Mutating a 73-residue minibinder against a polymerase nucleotidyl transferase domain

The target is a polymerase nucleotidyl transferase domain-containing protein from the Bacteroidota/Chlorobiota group.

Target sequence, possibly one domain of the protein: MTKTDVIDRIRAHEADLRQLGLRSLMLFGSMARGTATPASDVDFLYEFEENEATLEHFLELKALLETLLGCSVDLVSNRYASPHFRRSIRGQLERVL

Starting binder: MSREARRKLLEIADEVLKNLGKFKTEEELDAYLSRVFGDVKKEFGIDKKDEEYKRIVTLAKQFLFQHWAALNQ

In silico complex, binder last:
């Protein structure tokens, strides 16, 4: 599965994702860098709309993405990512939504 | 586990999210979450091997610690 496949599958379901209160989704990590293997998790930086961050929405977001992609997904909060973490992924972010 | 038990776990997590600032250390937050989620397990008779319970608790901690770390770091 390629980076383009990941992006296309997610964008095809944008309405469902927006209904969960998702504001933005950015791809990073091995998939974004083009170094992913079949065993790799797909890494996303996510952000919910104001007042939409709930555990239920987080659980639903993770489940939907894993269903769409057929693999494990790691979610890191864009709002709460540390400056150190942001520096570590600089240059590899790709906007999906 | 029952729909009511699931709802209670979600409600507790969202209440903790609104009050993250009262926790001063990671250990304090973890102990609180273990206690309040464990209370739900006891109240609803949830088997300790229940996979849905374990998944929700694991993901709730992941979600809450991400938010807590940003507020207290």
């Amino acid at each position: 599965m390629t980076k383009t496949d990941v992006i296309d599958r997610i964008r095809a379901h944008e309405a469902d994702l927006r209904q969960l209160g998702l504001r933005s989704l950015m791809l990073f990590g091995s998939m974004a860098r083009g170094t992913a293997t079949p065993a790799s998790d797909v890494d996303f930086l996510y952000e919910f709309e104001e007042n939409e961050a709930t555990l239920e929405h987080f659980l639903e977001l993770k489940a939907l993405l894993e269903t769409l992609l057929g693999c494990s997904v790691d979610l890191v909060s864009n709002r709460y990512a540390s400056p150190h973490f942001r520096r570590s992924i600089r240059g590899q972010l790709e906007r999906v939504l | 586990m029952s729909r009511e038990a699931r709802r209670k776990l979600l409600e507790i997590a969202d209440e903790v999210l609104k009050n993250l600032g009262k926790f001063k250390t990671e250990e304090e937050l973890d102990a609180y979450l273990s206690r309040v989620f464990g209370d739900v397990k006891k109240e609803f008779g949830i088997d300790k091997k229940d996979e849905e319970y374990k998944r929700i608790v694991t993901l709730a901690k992941q979600f809450l610690f991400q938010h807590w770390a940003a507020l207290n770091q």

Every structure and binding effect described here comes from computation, not measurement.

Problem: In round 1, what does D14V/R55D do to the starting binder?

Solution: It is expected to be a much weaker binder, and the model can no longer place it reliably. In the starting design, Asp14 on helix 1 rests against target Thr54 and hydrogen bonds to the backbone of target Leu55, while Arg55 on helix 3 forms a salt bridge with target Glu66. Valine cannot make that hydrogen bond, and aspartate would repel the glutamate. Either could be responsible. The starting design remains the current lead.

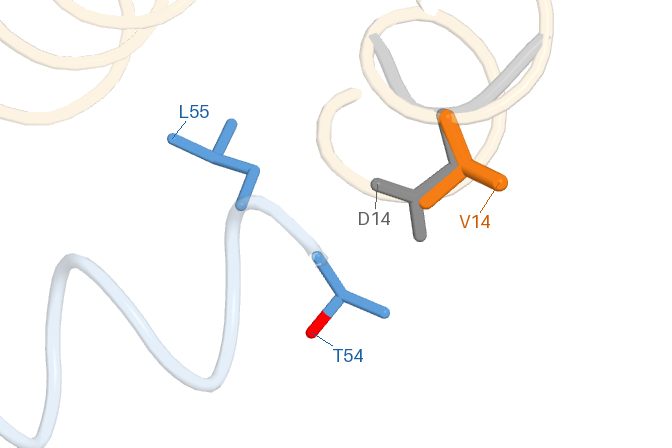
D14V laid onto the earlier pose beside target Thr54 and Leu55, with the old side chain gray, the new one orange and target residues blue. In every panel, a dashed line is a polar contact in that particular model; the text goes by what most predictions agree on, which may be fewer bonds.

Problem: Round 2 tries A70G, near the end of helix 3. How does it compare?

Solution: The glycine version is expected to be a stronger binder and becomes the current lead. Binder Ala70 sits against Tyr80 in a target loop, whereas Gly70 only grazes it. Less contact does not obviously explain a gain, though removing the methyl group may give the ring room to settle.

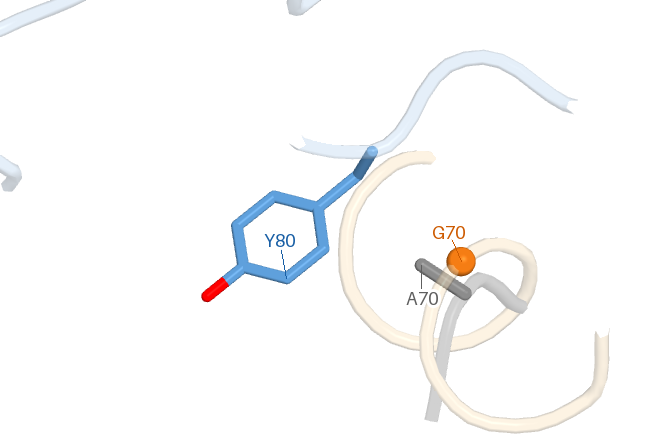
A70G next to target Tyr80.

Problem: What happens with L10F/Q66A in round 3?

Solution: A much weaker binder is expected, so the lead stands. On helix 1, Phe10 keeps the leucine's contacts with target Leu55 and Glu56 and also reaches target Leu59. On helix 3, Gln66 hydrogen bonds to the backbone of target Leu75 and Ser77, which alanine's side chain cannot do; Ala66 merely brushes target Tyr80. Lost bonds and a crowding ring are both plausible causes, and this pair cannot separate them.

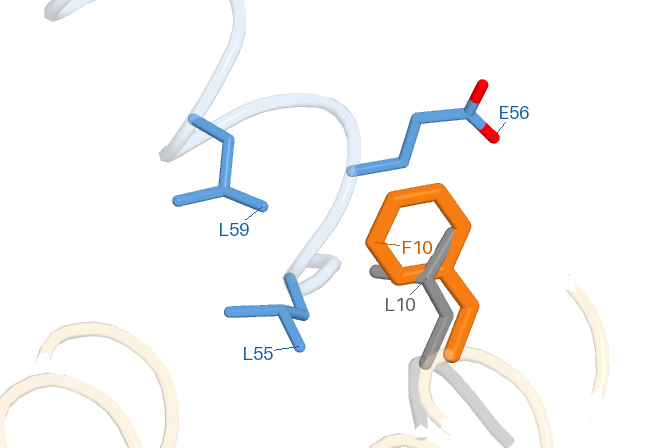
L10F with target Leu55, Glu56 and Leu59.

Problem: Round 4 makes L17Q on helix 1. What follows?

Solution: This design is expected to be a stronger binder, and it takes over as the current lead. Binder Leu17 hardly reaches target Ala53, but glutamine's amide hydrogen bonds to that residue's backbone. A polar tip probably suits the loop's exposed backbone better than a greasy one. The gain comes even though binder Asp14 loses its bond to target Leu55.

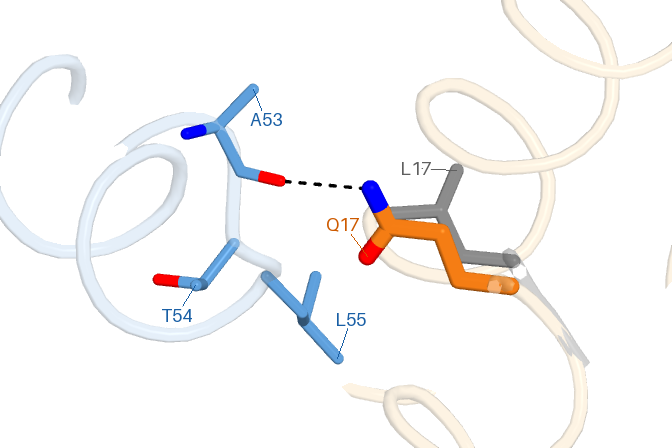
L17Q beside target Ala53, Thr54 and Leu55.

Problem: How does L59K/A60G, on helix 3, fare in round 5?

Solution: The pair is expected to give a much weaker binder and is dropped. The binder's Leu59 nestles against Phe58, Leu59 and Lys62 on a target helix. Lysine loses the Phe58 contact and brings a positive charge close to Lys62. Next door, binder Gly60 gives up most of alanine's contact with target Leu55. Both mutations thin out the hydrophobic contact, so both may contribute.

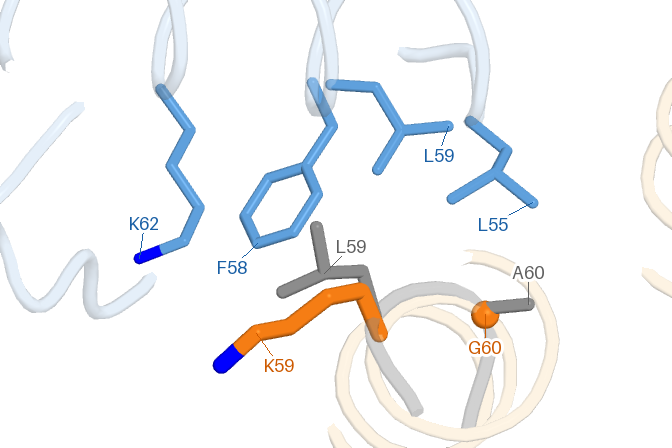
L59K/A60G with target Leu55, Phe58, Leu59 and Lys62.

Problem: Does E26Q, in round 6, change the prediction?

Solution: The variant is expected to be about as strong a binder as the current lead, which stays. Binder position 26 lies on helix 2 and has no lasting target contact with or without its charge.

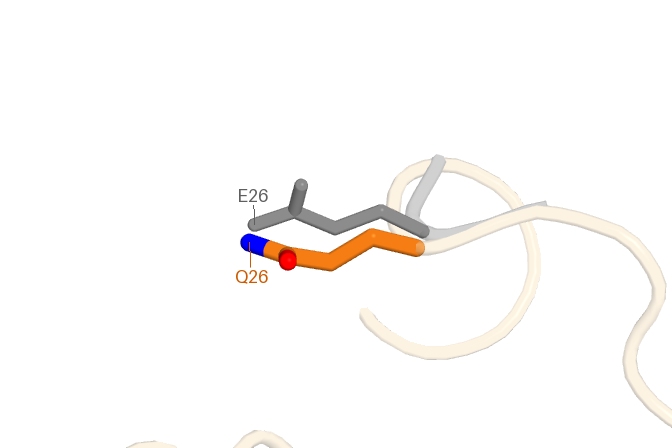
E26Q, with no target residue near enough to draw.

Problem: Round 7 combines A60M/F63D on helix 3. What is the result?

Solution: The expectation is a much weaker binder, with no dependable bound position, and the lead is kept. Binder Phe63 normally lies against target Ala53, Thr54, Leu55 and Phe58, and binder Ala60 meets the same leucine. Aspartate would put a charge into this largely nonpolar patch, and methionine may be too long for alanine's space. Their separate effects are unknown.

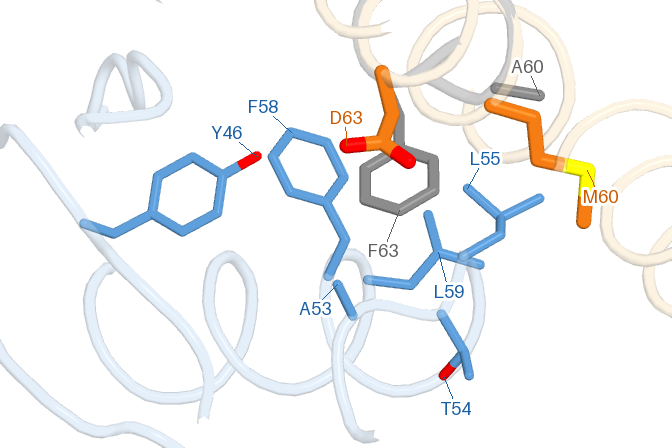
A60M/F63D laid onto the earlier pose, with target Tyr46, Ala53, Thr54, Leu55, Phe58 and Leu59.

Problem: What does Q17Y do in round 8?

Solution: Tyrosine is expected to make a weaker binder, so Gln17 stays. The hydrogen bond to the backbone of target Ala53 disappears, leaving only a glancing contact. Binder Gln62 now meets target Phe58, and binder Gln66 bonds to target Tyr46, but these apparently do not compensate. Since leucine also trails glutamine, the backbone bond looks like the useful feature at position 17.

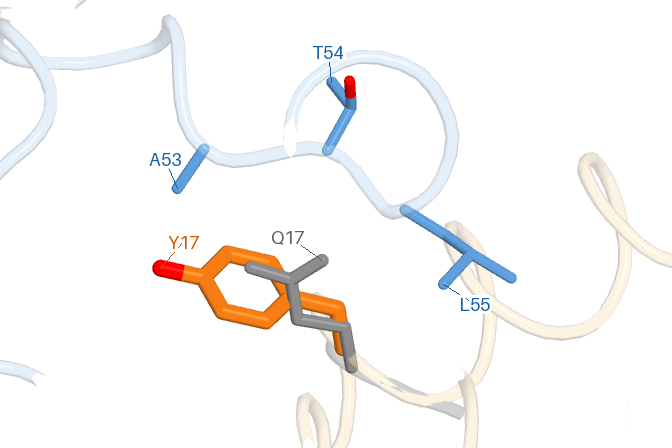
Q17Y beside target Ala53, Thr54 and Leu55.

Problem: Round 9 introduces K41R. Where does that leave the design?

Solution: It is expected to be neither a stronger nor a weaker binder, and the lead is unchanged. The mutation keeps a positive charge on helix 2, where neither side chain steadily engages the target.

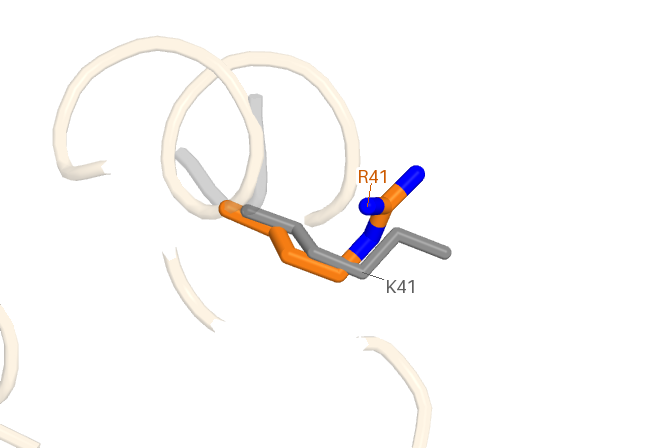
K41R, with no target residue within drawing range.

Problem: What comes of F63I in round 10?

Solution: This single mutation is expected to produce a much weaker binder and is discarded. Of the phenylalanine's four target partners, isoleucine keeps Phe58 and loses Ala53, Thr54 and Leu55. Binder Leu59 also slips off target Phe58, and binder Gln66 loses its bond to target Leu75. Binder Asp14 regains its original contacts and binder His67 reaches target Ser77, without rescuing the design. Hydrophobicity alone seems insufficient here: the broad ring probably spans a surface that a short, branched side chain cannot.

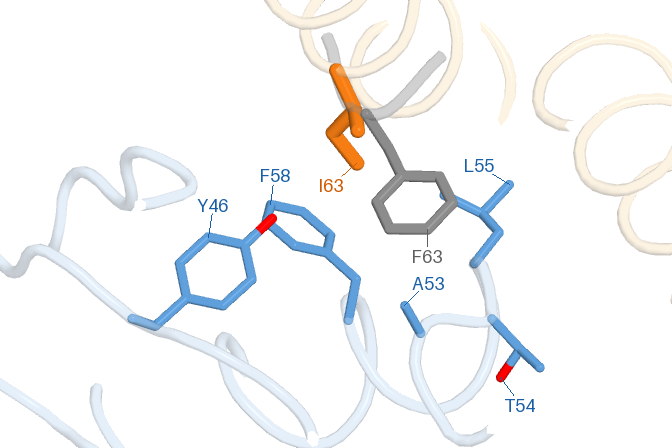
F63I among target Tyr46, Ala53, Thr54, Leu55 and Phe58.

Problem: In round 11, how does G70F compare with the current lead?

Solution: A weaker binder is expected, and Gly70 is retained. Binder Phe70 makes fuller contact with target Tyr80, but binder Gln66 loses its hydrogen bond to the backbone of target Leu75. The bulk may nudge helix 3 out of place. With glycine ahead of both alanine and phenylalanine, this position appears to favor leaving space.

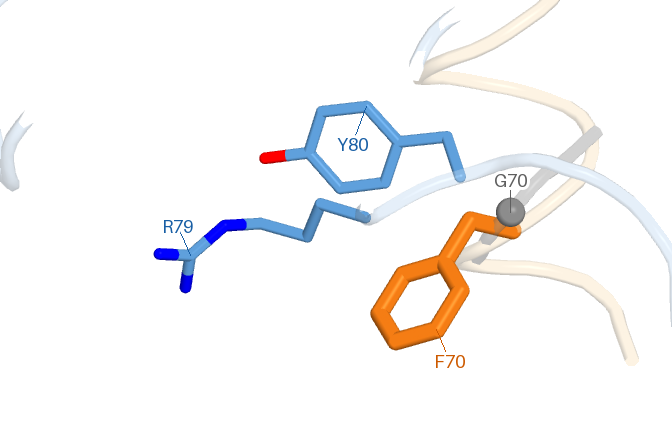
G70F near target Arg79 and Tyr80.

Problem: Round 12 tests F44Y. What is its effect?

Solution: The design is expected to be a comparable binder, so the lead holds. Tyrosine adds a hydroxyl to a helix 2 ring, and neither version keeps in contact with the target.

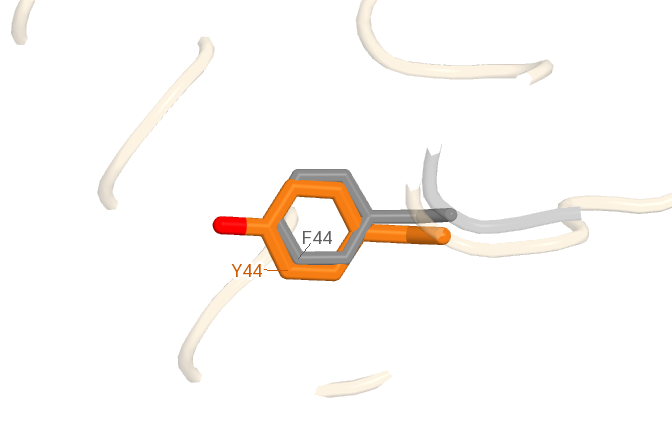
F44Y, with no target residue close enough to show.

Problem: What about E4A in round 13?

Solution: The expected binding strength is about the same, and the mutation is not adopted. It removes a charge near the start of helix 1, where neither glutamate nor alanine has a steady target partner.

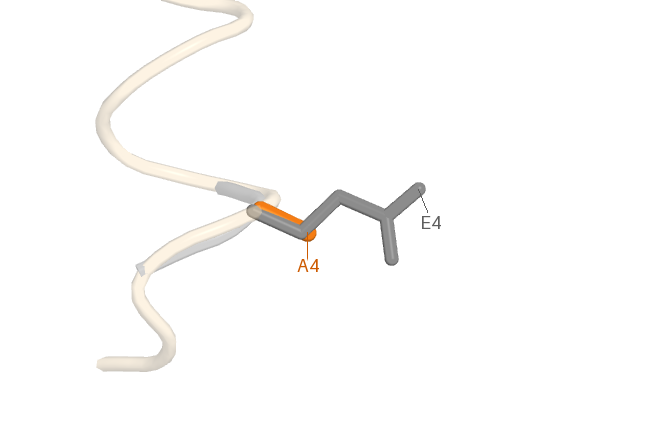
E4A, with no neighboring target residue to draw.

Problem: Round 14 pairs I56V/H67I on helix 3. How do they fare?

Solution: Together they are expected to make a stronger binder, which becomes the current lead. Although smaller, binder Val56 sits against target Leu59, which the isoleucine only skims. Binder Ile67 keeps histidine's contact with target Tyr80, and binder Leu71 now joins it there. A snugger fit and a more hydrophobic surface for the tyrosine are plausible explanations, but neither mutation is tested alone.

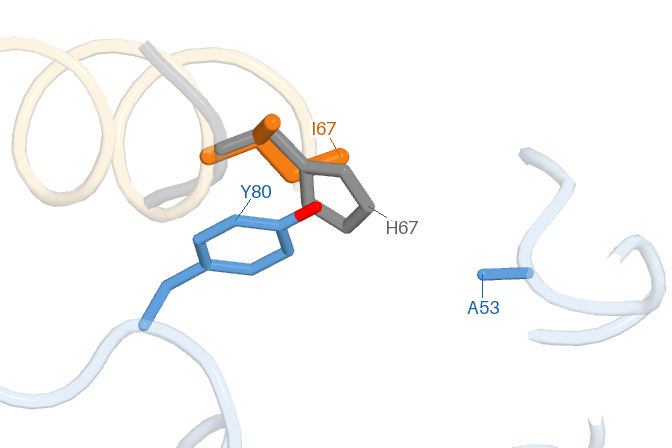
H67I with target Ala53 and Tyr80.

Problem: What does Q66E do in round 15?

Solution: It is expected to be a similarly strong binder, and the lead keeps Gln66. The binder's new glutamate still hydrogen bonds to the backbone of target Ser77 and leans on target Val76 and Ser77. It loses the bond to target Leu75, but binder Gln62 picks up that backbone instead. This handover may explain why the charge is tolerated.

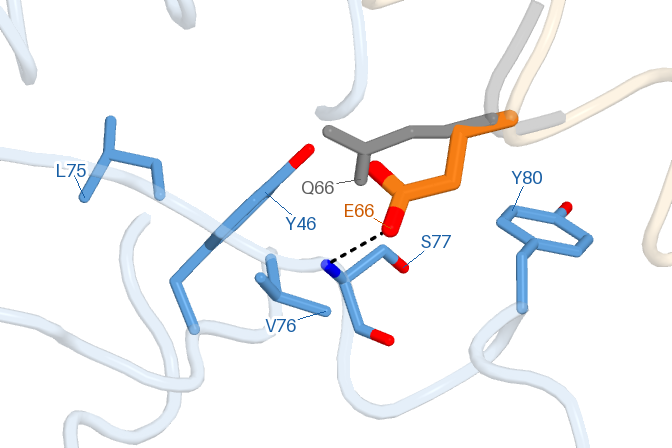
Q66E with target Tyr46, Leu75, Val76, Ser77 and Tyr80.

Problem: Round 16 makes A60E. What is the outcome?

Solution: The glutamate variant is expected to be a much weaker binder and is set aside. Binder Glu60 still touches target Leu55, but this presses a larger, charged group against a hydrophobic side chain, and binder Val56 loses contact with target Leu59. Burying the charge, crowding the site, or both could account for the drop.

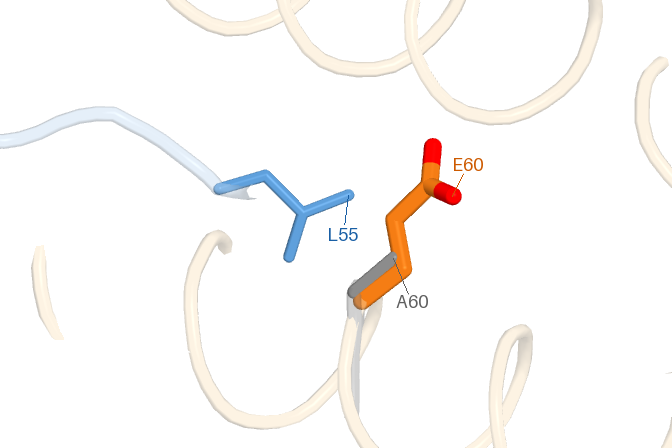
A60E beside target Leu55.

Problem: How does L10W perform in round 17?

Solution: Tryptophan is expected to yield a weaker binder, so Leu10 stays. Like the earlier phenylalanine, binder Trp10 keeps target Leu55 and Glu56 and adds target Leu59. The contacts alone do not explain the decline, though the ring may be too bulky to sit comfortably against this target helix.

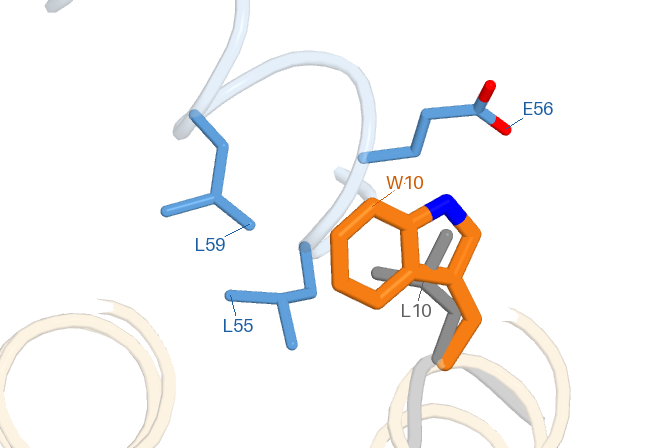
L10W with target Leu55, Glu56 and Leu59.

The best design overall is the round 14 lead, carrying L17Q/I56V/H67I/A70G. It is expected to be a much stronger binder than the starting design, and its interface is modelled with confidence.

Final binder: MSREARRKLLEIADEVQKNLGKFKTEEELDAYLSRVFGDVKKEFGIDKKDEEYKRVVTLAKQFLFQIWAGLNQ

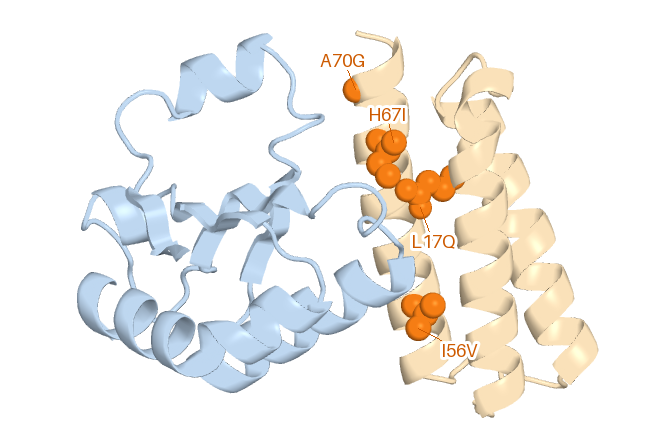
The whole final complex, with the target pale blue, the binder pale orange and the side chains that differ from the start as orange spheres.

For this target, the predictions favor a closely fitted hydrophobic center around its Leu55, Phe58 and Leu59. On the binder, that means an aromatic ring at Phe63, a small nonpolar residue at Ala60 and aliphatic side chains at Leu10, Ala13, Val56 and Leu59. Target Tyr80 offers a second patch, where the preferred design uses Ile67 and Leu71 and leaves room with Gly70.

Around these patches, the predictions favor polar groups that reach the target's backbone: binder Gln17 for Ala53, and binder Gln66 for the strand bearing Leu75 and Ser77, where glutamate does about as well. Binder Arg55 keeps its salt bridge to target Glu66, though its value is never isolated. The predictions argue against charges in the hydrophobic center, trading away the ring at binder position 63, and bulky aromatics at 10, 17 or 70. The mutations tried at 4, 26, 41 and 44, which lack steady target contacts, make little predicted difference.